An antibody Fv against a Vibrio antirestriction protein

A tryptophan on a strand of the Vibrio antirestriction protein is the landmark of the site studied here. A loop leads into that strand, and neighbouring helices offer a mixture of hydrophobic, polar and charged side chains. All structures and outcomes below are computed, and none has been measured.

The target sequence, which may be one domain of the protein, is: MIVPSKDRLDFLPSMCGTKKSNFNLFEANLYRLAENKITGYSGSYWEFCKHETSIGTAYWLYPNLGDVELTQADNWFHEVVKDETAGIALSLMMLNLFIWYWHDKQDSELQRHYQNRYDALREYALTRSDADTIFRFLD

The starting Fv is: VH: EVQLVESGGGLVQPGGSLRLSCAASGFTVSDYPMHWVRQAPGKGLEWVAATNPKRDETTYADSVKGRFTISADTSKNTAYLQMNSLRAEDTAVYYCARNKGYSGTAMAYWGQGTLVTVSS VL: DIQMTQSPSSLSASVGDRVTITCRASQSSVIGVAWYQQKPGKAPKLLIYSIDRLQSGVPSRFSGSRSGTDFTLTISSLQPEDFATYYCQQNTLPLTFGQGTKVEIK

The predicted pose of the binder on its target:
């Protein structure tokens, strides 16, 4: 499920669409979200991951940090979790924000694109052993 | 079995004070966020306040901020809502509710409610 | 404050009908919702949490979904015990409810 080194350049265009400004914006905001939600985050190598579902390819990123302290003050989430658990949770949150962003820009094509990516990743997340943790963060 | 029983409602004058109690059984009150939700006669639900004793955190609706104080007493396994400077628009049935889990905000367990009437 | 605009405010339906109730969120910080059923003189009962997850003991005819900024509760085949008022709740502190939808017998 981790994307091989040779395929990493294609990952963000596949997840976010091929416009460089769009996937760069997504990536930059994802790292900013990590600074906010992961205690002590100061940068990391990020793994790029995908998984096929019945409704499309799920795409996510996670910081290669091992266990992290993940926080969401708005619903009382404060737990030490695996880095991939945090990555899936943050990827879902960022996809949600981009659904809203493109809704507000009145770009129904990009809004639908991020809705499809969100739905696929959510479906995959529900199959995981850490699903309850992911959805406690997002709940 | 989780149970919540509210008490302390009644008739009070505008500007008065009242303390509501929510007696809990089947769980330890300090383990879960606790909420107060009110419903004015013939109206919808309005969230009022929550406490998360594990995080020592409280949150209030803007309509009650500065007038109401939520708290929990682990020794009595009871949550409280201290209501000060009461107004006619505070007239409602007040429900106590427990969070479904340690985090998140869905409210899975509810008491029967206690009526507060603020009237001259 | 995050507003949840619930529609319709009331509806009339017959037993066996498919019923759909929608809440629209005012802000992007809303990522999940819960749905509650309330009968007259009773406390609310949790039906759905985290958009589409069914609370224990709730019949499978209840389901939740999301499309964009809209969250939906569906009752696939209305039963006599389903005539009640339904509320959505957004999951970000401070919490807010939709104004409610009264489902009445036609």
């Amino acid at each position: 499920m981790i994307v091989p080194s040779k395929d990493r350049l294609d990952f963000l265009p596949s997840m976010c669409g091929t416009k460089k400004s769009n996937f760069n914006l997504f990536e930059a905001n994802l790292y900013r979200l990590a600074e906010n939600k992961i205690t002590g985050y100061s940068g990391s190598y990020w793994e790029f991951c995908k998984h096929e579902t019945s409704i499309g390819t799920a795409y996510w990123l996670y910081p290669n940090l091992g266990d992290v302290e993940l926080t969401q003050a708005d619903n009382w989430f404060h737990e030490v979790v695996k880095d991939e658990t945090a990555g899936i949770a943050l990827s879902l949150m960022m996809l949600n924000l981009f659904i809203w962003y493109w809704h507000d820009k009145q770009d129904s094509e990009l809004q639908r694109h991020y809705q499809n990516r969100y739905d696929a990743l959510r479906e995959y997340a529900l199959t995981r052993s850490d699903a309850d943790t992911i959805f406690r963060f997002l709940d | 079995e989780v149970q919540l029983v509210e008490s302390g409602g009644g008739l009070v004058q505008p500007g008065g004070s009242l303390r509501l109690s929510c007696a809990a059984s089947g769980f330890t009150v300090s383990d879960y966020p606790m909420h107060w939700v009110r419903q004015a006669p013939g109206k919808g639900l309005e969230w009022v306040a929550a406490t998360n004793p594990k995080r020592d955190e409280t949150t209030y609706a803007d309509s009650v901020k500065g007038r109401f104080t939520i708290s929990a007493d682990t020794s009595k396994n009871t949550a409280y809502l201290q209501m000060n400077s009461l107004r006619a628009e505070d007239t409602a049935v007040y429900y106590c509710a427990r969070n479904k889990g340690y985090s998140g905000t869905a409210m899975a367990y509810w008491g029967q409610g206690t009526l507060v009437t603020v009237s001259s | 404050d995050i507003q949840m605009t619930q529609s319709p405010s009331s509806l009339s339906a017959s037993v066996g009908d498919r019923v759909t109730i929608t809440c629209r969120a005012s802000q992007s910080s809303v990522i999940g919702v819960a749905w509650y059923q309330q009968k007259p003189g009773k406390a609310p009962k949790l039906l759905i949490y985290s958009i589409d997850r069914l609370q224990s003991g709730v019949p499978s005819r209840f389901s939740g979904s999301r499309s964009g900024t809209d969250f939906t509760l569906t009752i696939s085949s209305l039963q006599p015990e389903d005539f009640a008022t339904y509320y959505c709740q957004q999951n970000t502190l401070p919490l807010t409810f939709g104004q409610g939808t009264k489902v009445e017998i036609k």

Numbering runs sequentially along each chain and follows no antibody scheme. Binder residues are marked VH or VL, and unmarked residues belong to the target. Initially, VH surrounds the tryptophan, W76, while VL lies across the helices and reaches loop residues D74 and D139. Each mutant is made from the incumbent, the best design so far, and compared with it.

(1) VL R53M replaces a CDR-L2 arginine that forms a salt bridge with the helical residue D132. The mutant ranks worse and is set aside. Methionine rests against L126, but this nonpolar contact apparently cannot repay the loss of the charge pair.

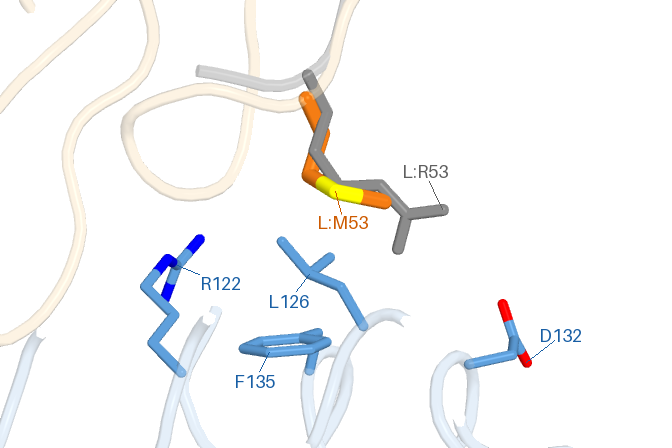
VL R53M beside R122, L126, D132 and F135, with the old side chain gray, the new one orange and target residues blue. Dashes in these pictures mark polar contacts in a single prediction; the discussion ignores those that don't recur across predictions.

(2) VH G104T adds a branched side chain in CDR-H3, where glycine makes a main-chain hydrogen bond with the backbone of N75. The mutant scores far below the incumbent. No reliable placement on the target emerges. Glycine may permit a close approach or a backbone conformation that larger residues cannot match.

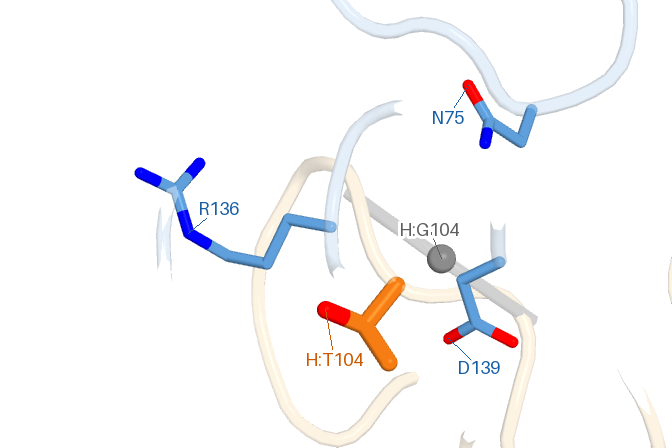
VH G104T with N75, R136 and D139.

(3) VH T105S shortens a CDR-H3 residue lying against N75, while VL R53L removes the arginine paired with D132. The modelled interface deteriorates. The serine only grazes D139, the leucine meets F135, and VL S28 loses its backbone hydrogen bond to N96. Blame cannot be divided, although the result agrees with mutant 1 in suggesting that a hydrophobe is a poor substitute for this arginine.

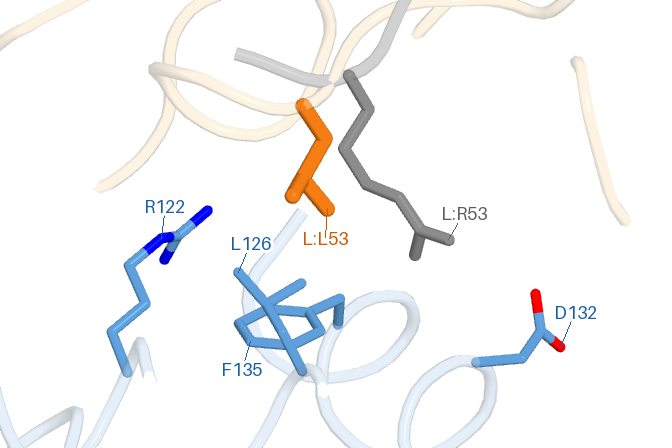
VL R53L with R122, L126, D132 and F135.

(4) VH S103P alters the CDR-H3 serine in contact with F77. The change is predicted to impair binding severely, and the model cannot dock the Fv with confidence. Proline restricts the backbone and lacks an amide hydrogen, which could disturb the adjacent bond between VH G104 and N75.

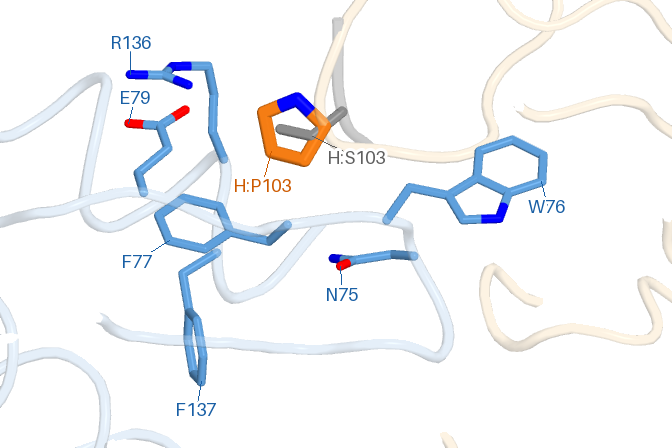
VH S103P with N75, W76, F77 and R136.

(5) VL S50D introduces an acid at a CDR-L2 position whose backbone hydrogen-bonds to R122. It scores below the incumbent. Aspartate keeps that bond, adds a salt bridge to R122 and touches F135 and D139, while VL I31 shifts from N96 to M93. Repulsion from the nearby D139 probably outweighs the new attraction, so a charge must be judged against all its neighbours.

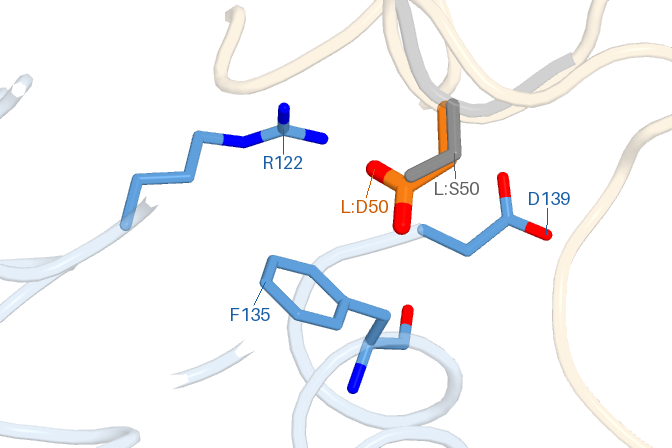
VL S50D with R122, F135 and D139.

(6) VH S103G removes the side chain touching F77, and VL D52R reverses the charge of a CDR-L2 aspartate bridged to R122. The pair ranks worse. Glycine only skims N75, W76, F77 and R136. The arginine finds a salt bridge with E123 but sits close to the equally positive R122. Either the thinner packing or the repulsion could be responsible.

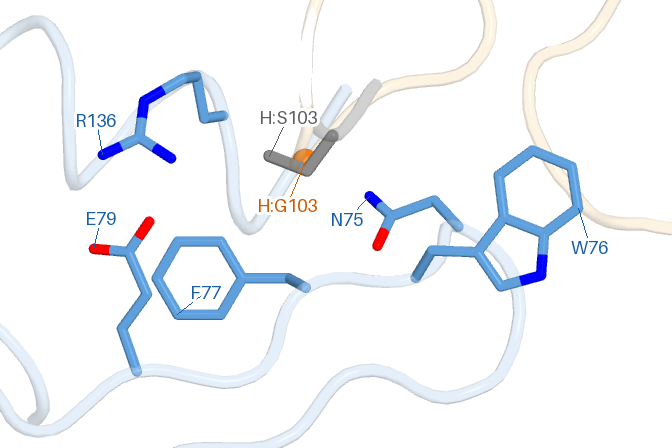
VH S103G with N75, W76, F77 and R136.

(7) VH S103T adds a methyl group to the serine beside F77. This is predicted to impair binding. Threonine contacts both W76 and F77, yet the salt bridge from VL R53 to D132 disappears. The extra bulk may shift the Fv at a cost elsewhere, and the starting design remains the incumbent.

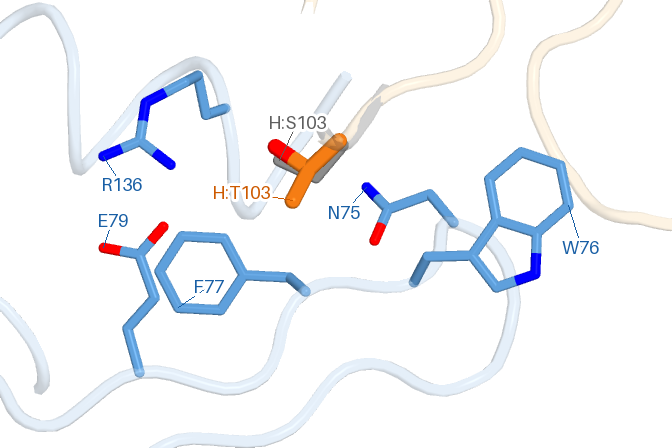
VH S103T with N75, W76, F77 and R136.

(8) VL D52T puts a neutral hydroxyl residue in place of the aspartate that pairs with R122. The modelled interface improves, and this mutant becomes the incumbent. Threonine hydrogen-bonds to R122, and VL I31 gains contact with M93. The contacts do not fully explain the gain, but a neutral partner may satisfy R122 while being less costly to withdraw from water.

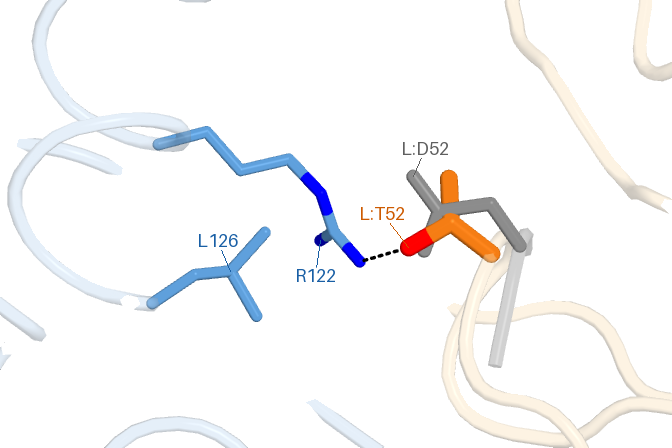
VL D52T with R122 and L126.

(9) VH P33Y replaces a CDR-H1 proline lying against W76, and VL N91W replaces a CDR-L3 asparagine that touches and hydrogen-bonds to D139. The mutant ranks far worse, with no dependable model of the complex. Both changes put large rings where compact residues already meet the target, so crowding is plausible, though neither is tested alone.

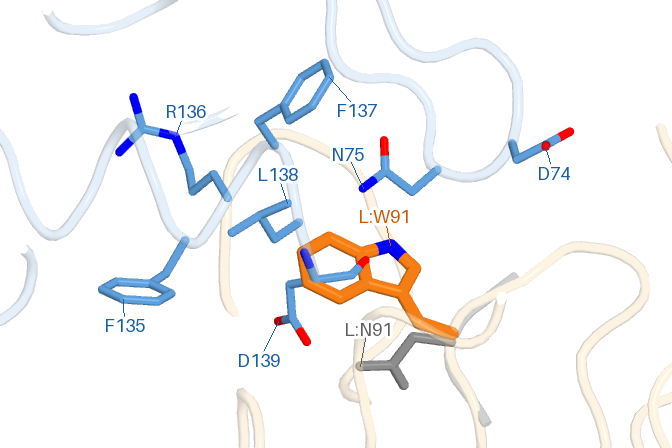
VL N91W, laid onto the earlier design's pose, with D74, N75, L138 and D139.

(10) VH N52K lengthens a CDR-H2 residue that flanks W76 and gives it a charge. The mutant scores level with the incumbent and is not kept. Lysine still lies against W76, while VH E57 exchanges its hydrogen bond to that residue for a packing contact. The methylenes of lysine may simply supply the surface that asparagine did.

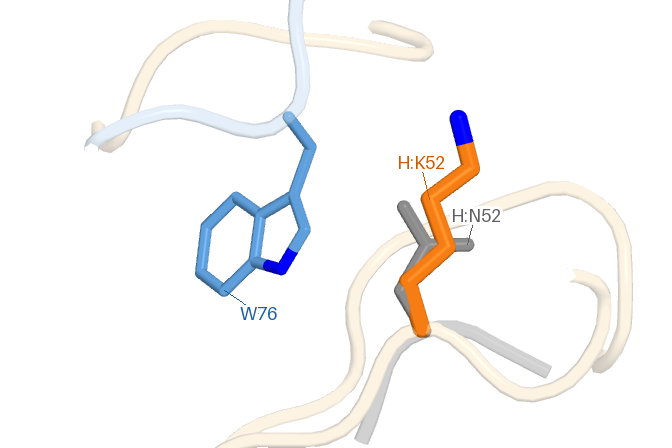
VH N52K with W76.

(11) VH R55N shortens a CDR-H2 arginine that now both rests on and hydrogen-bonds to H78, while VH N99D makes an acid of a CDR-H3 residue at the fringe of W76. The modelled interface deteriorates sharply, and the position of the Fv becomes uncertain. Asparagine may fall short of H78, or the aspartate may be poorly accommodated near the aromatic ring. The two possibilities cannot be separated.

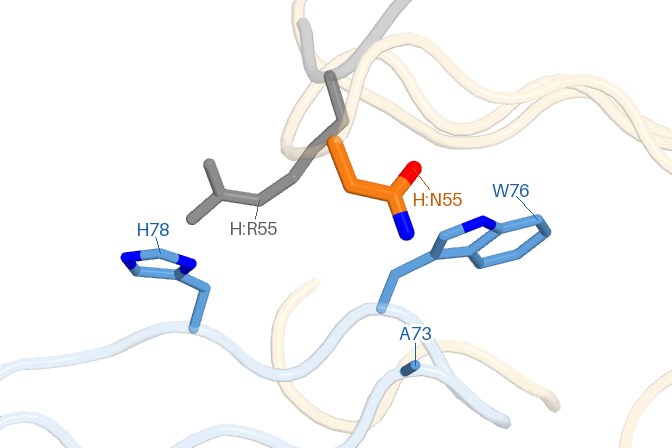
VH R55N, laid onto the earlier design's pose, with A73, W76 and H78.

(12) VL V30I enlarges a CDR-L1 valine that brushes N96 and W100, and VL N91V replaces the asparagine hydrogen-bonded to D139. Together they are predicted to improve binding, and both are carried forward. VL I30 makes backbone hydrogen bonds to N96 and W100, and VL V91 stays against D139 without the hydrogen bond. VL S29 takes over the W100 contact from VL S28, and VL I31 leaves N96. CDR-L1 seems to settle more favourably on the helix, but the credit belongs to the pair.

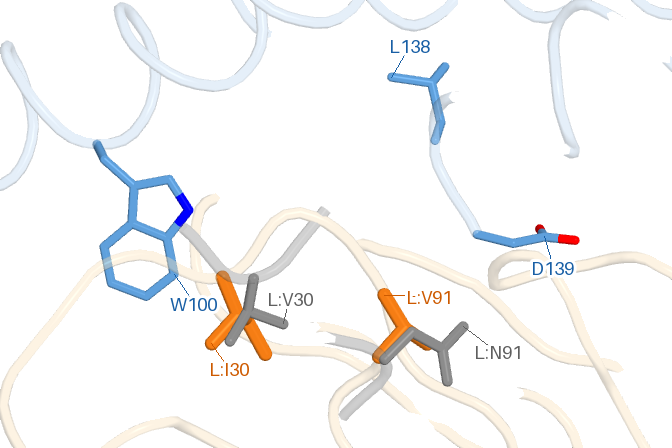
VL N91V and VL V30I with W100, L138 and D139.

(13) VL S28G trims a CDR-L1 serine now only marginally in contact with W100. VL L93F replaces a CDR-L3 leucine that lies against D74 and W76 and shares a main-chain hydrogen bond with D74. The mutant scores above the incumbent and succeeds it. Glycine remains peripheral, while phenylalanine preserves the leucine's contacts and adds N75. VH E57 and VH T59 come to lie against W76 as VH H35 withdraws. Fuller packing around the tryptophan is a likely reason, though neither change is isolated.

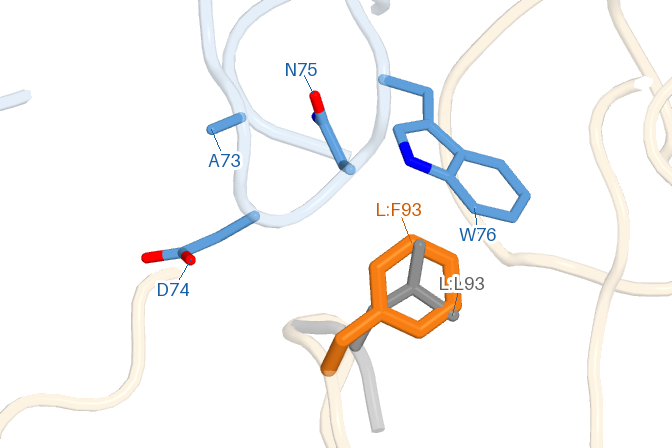
VL L93F with A73, D74, N75 and W76.

(14) VH G104K places a long, charged side chain on the glycine bonded to the N75 backbone, and VL Y49F removes the hydroxyl from a framework tyrosine at the edge of D139. The result ranks far worse. Neither new residue holds a lasting contact, and both the VL S29 contact and the VL I30 hydrogen bond with W100 are lost. Given mutant 2, the loss of glycine is the likelier cause.

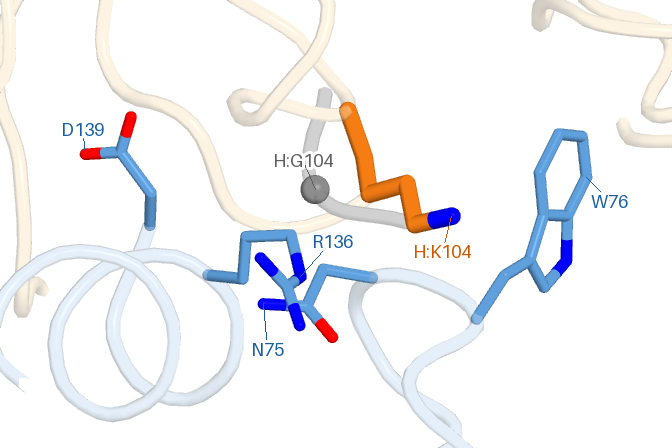
VH G104K with N75, W76, R136 and D139.

(15) VL G32S adds a small side chain at a CDR-L1 position with no persistent target contact. Predicted binding is essentially unchanged, and the incumbent stays. Serine just reaches L138 and D139, presumably too lightly to matter.

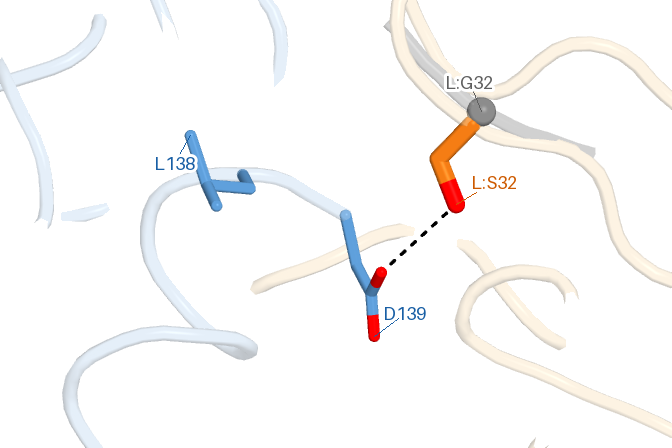
VL G32S with L138 and D139.

(16) VL I31N makes a polar residue of the CDR-L1 isoleucine resting on M93 and L138. The mutant ranks about the same and is not adopted. Asparagine makes only glancing contacts with Q72, M93, N96, Y118 and L138, which suggests that the hydrophobic packing here contributes less than its appearance implies.

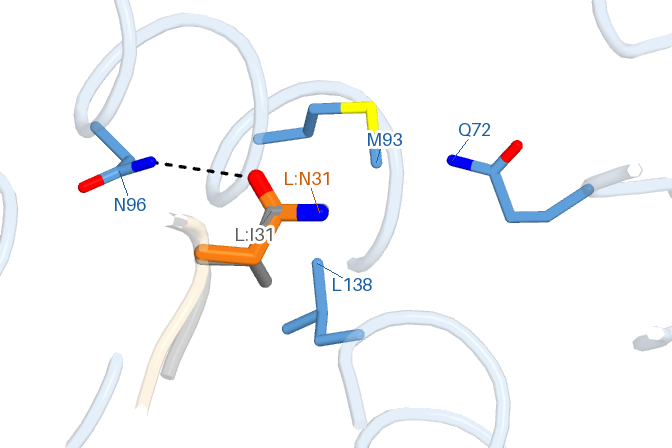
VL I31N with Q72, M93, N96 and L138.

The best design overall is mutant 13, which carries VL S28G, V30I, D52T, N91V and L93F with VH unaltered. It ranks far better than the starting Fv, and its interface is predicted with confidence.

Its sequence is: VH: EVQLVESGGGLVQPGGSLRLSCAASGFTVSDYPMHWVRQAPGKGLEWVAATNPKRDETTYADSVKGRFTISADTSKNTAYLQMNSLRAEDTAVYYCARNKGYSGTAMAYWGQGTLVTVSS VL: DIQMTQSPSSLSASVGDRVTITCRASQGSIIGVAWYQQKPGKAPKLLIYSITRLQSGVPSRFSGSRSGTDFTLTISSLQPEDFATYYCQQVTFPLTFGQGTKVEIK

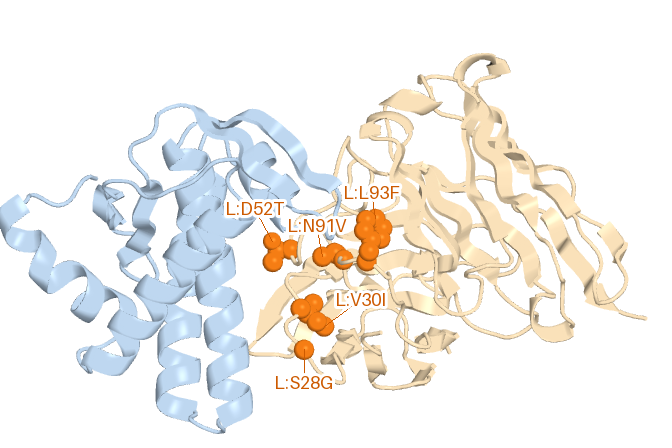
The whole final complex, with the target pale blue, the binder pale orange and side chains that differ from the start as orange spheres.

The predictions favour a binder that encloses W76 and hydrogen-bonds to the backbone of the preceding loop. Glycine at VH 104 and serine at VH 103 suit this close approach. Phenylalanine at VL 93 fits beside the tryptophan, and VH P33 and VH R55 are best retained, although the evidence for these comes from paired changes. On the helices, the models prefer arginine at VL 53 for D132, a neutral hydrogen-bonding residue at VL 52 for R122, and CDR-L1 backbone bonds to N96 and W100, seen with isoleucine at VL 30. A compact valine is accommodated at VL 91, while VH 52, VL 31 and VL 32 tolerate the substitutions tried. The predictions argue against bulk or proline at VH 103 and 104, an acid beside D139, a hydrophobe in place of the D132 salt bridge and, less certainly, a positive charge facing R122 or large rings at VH 33 and VL 91.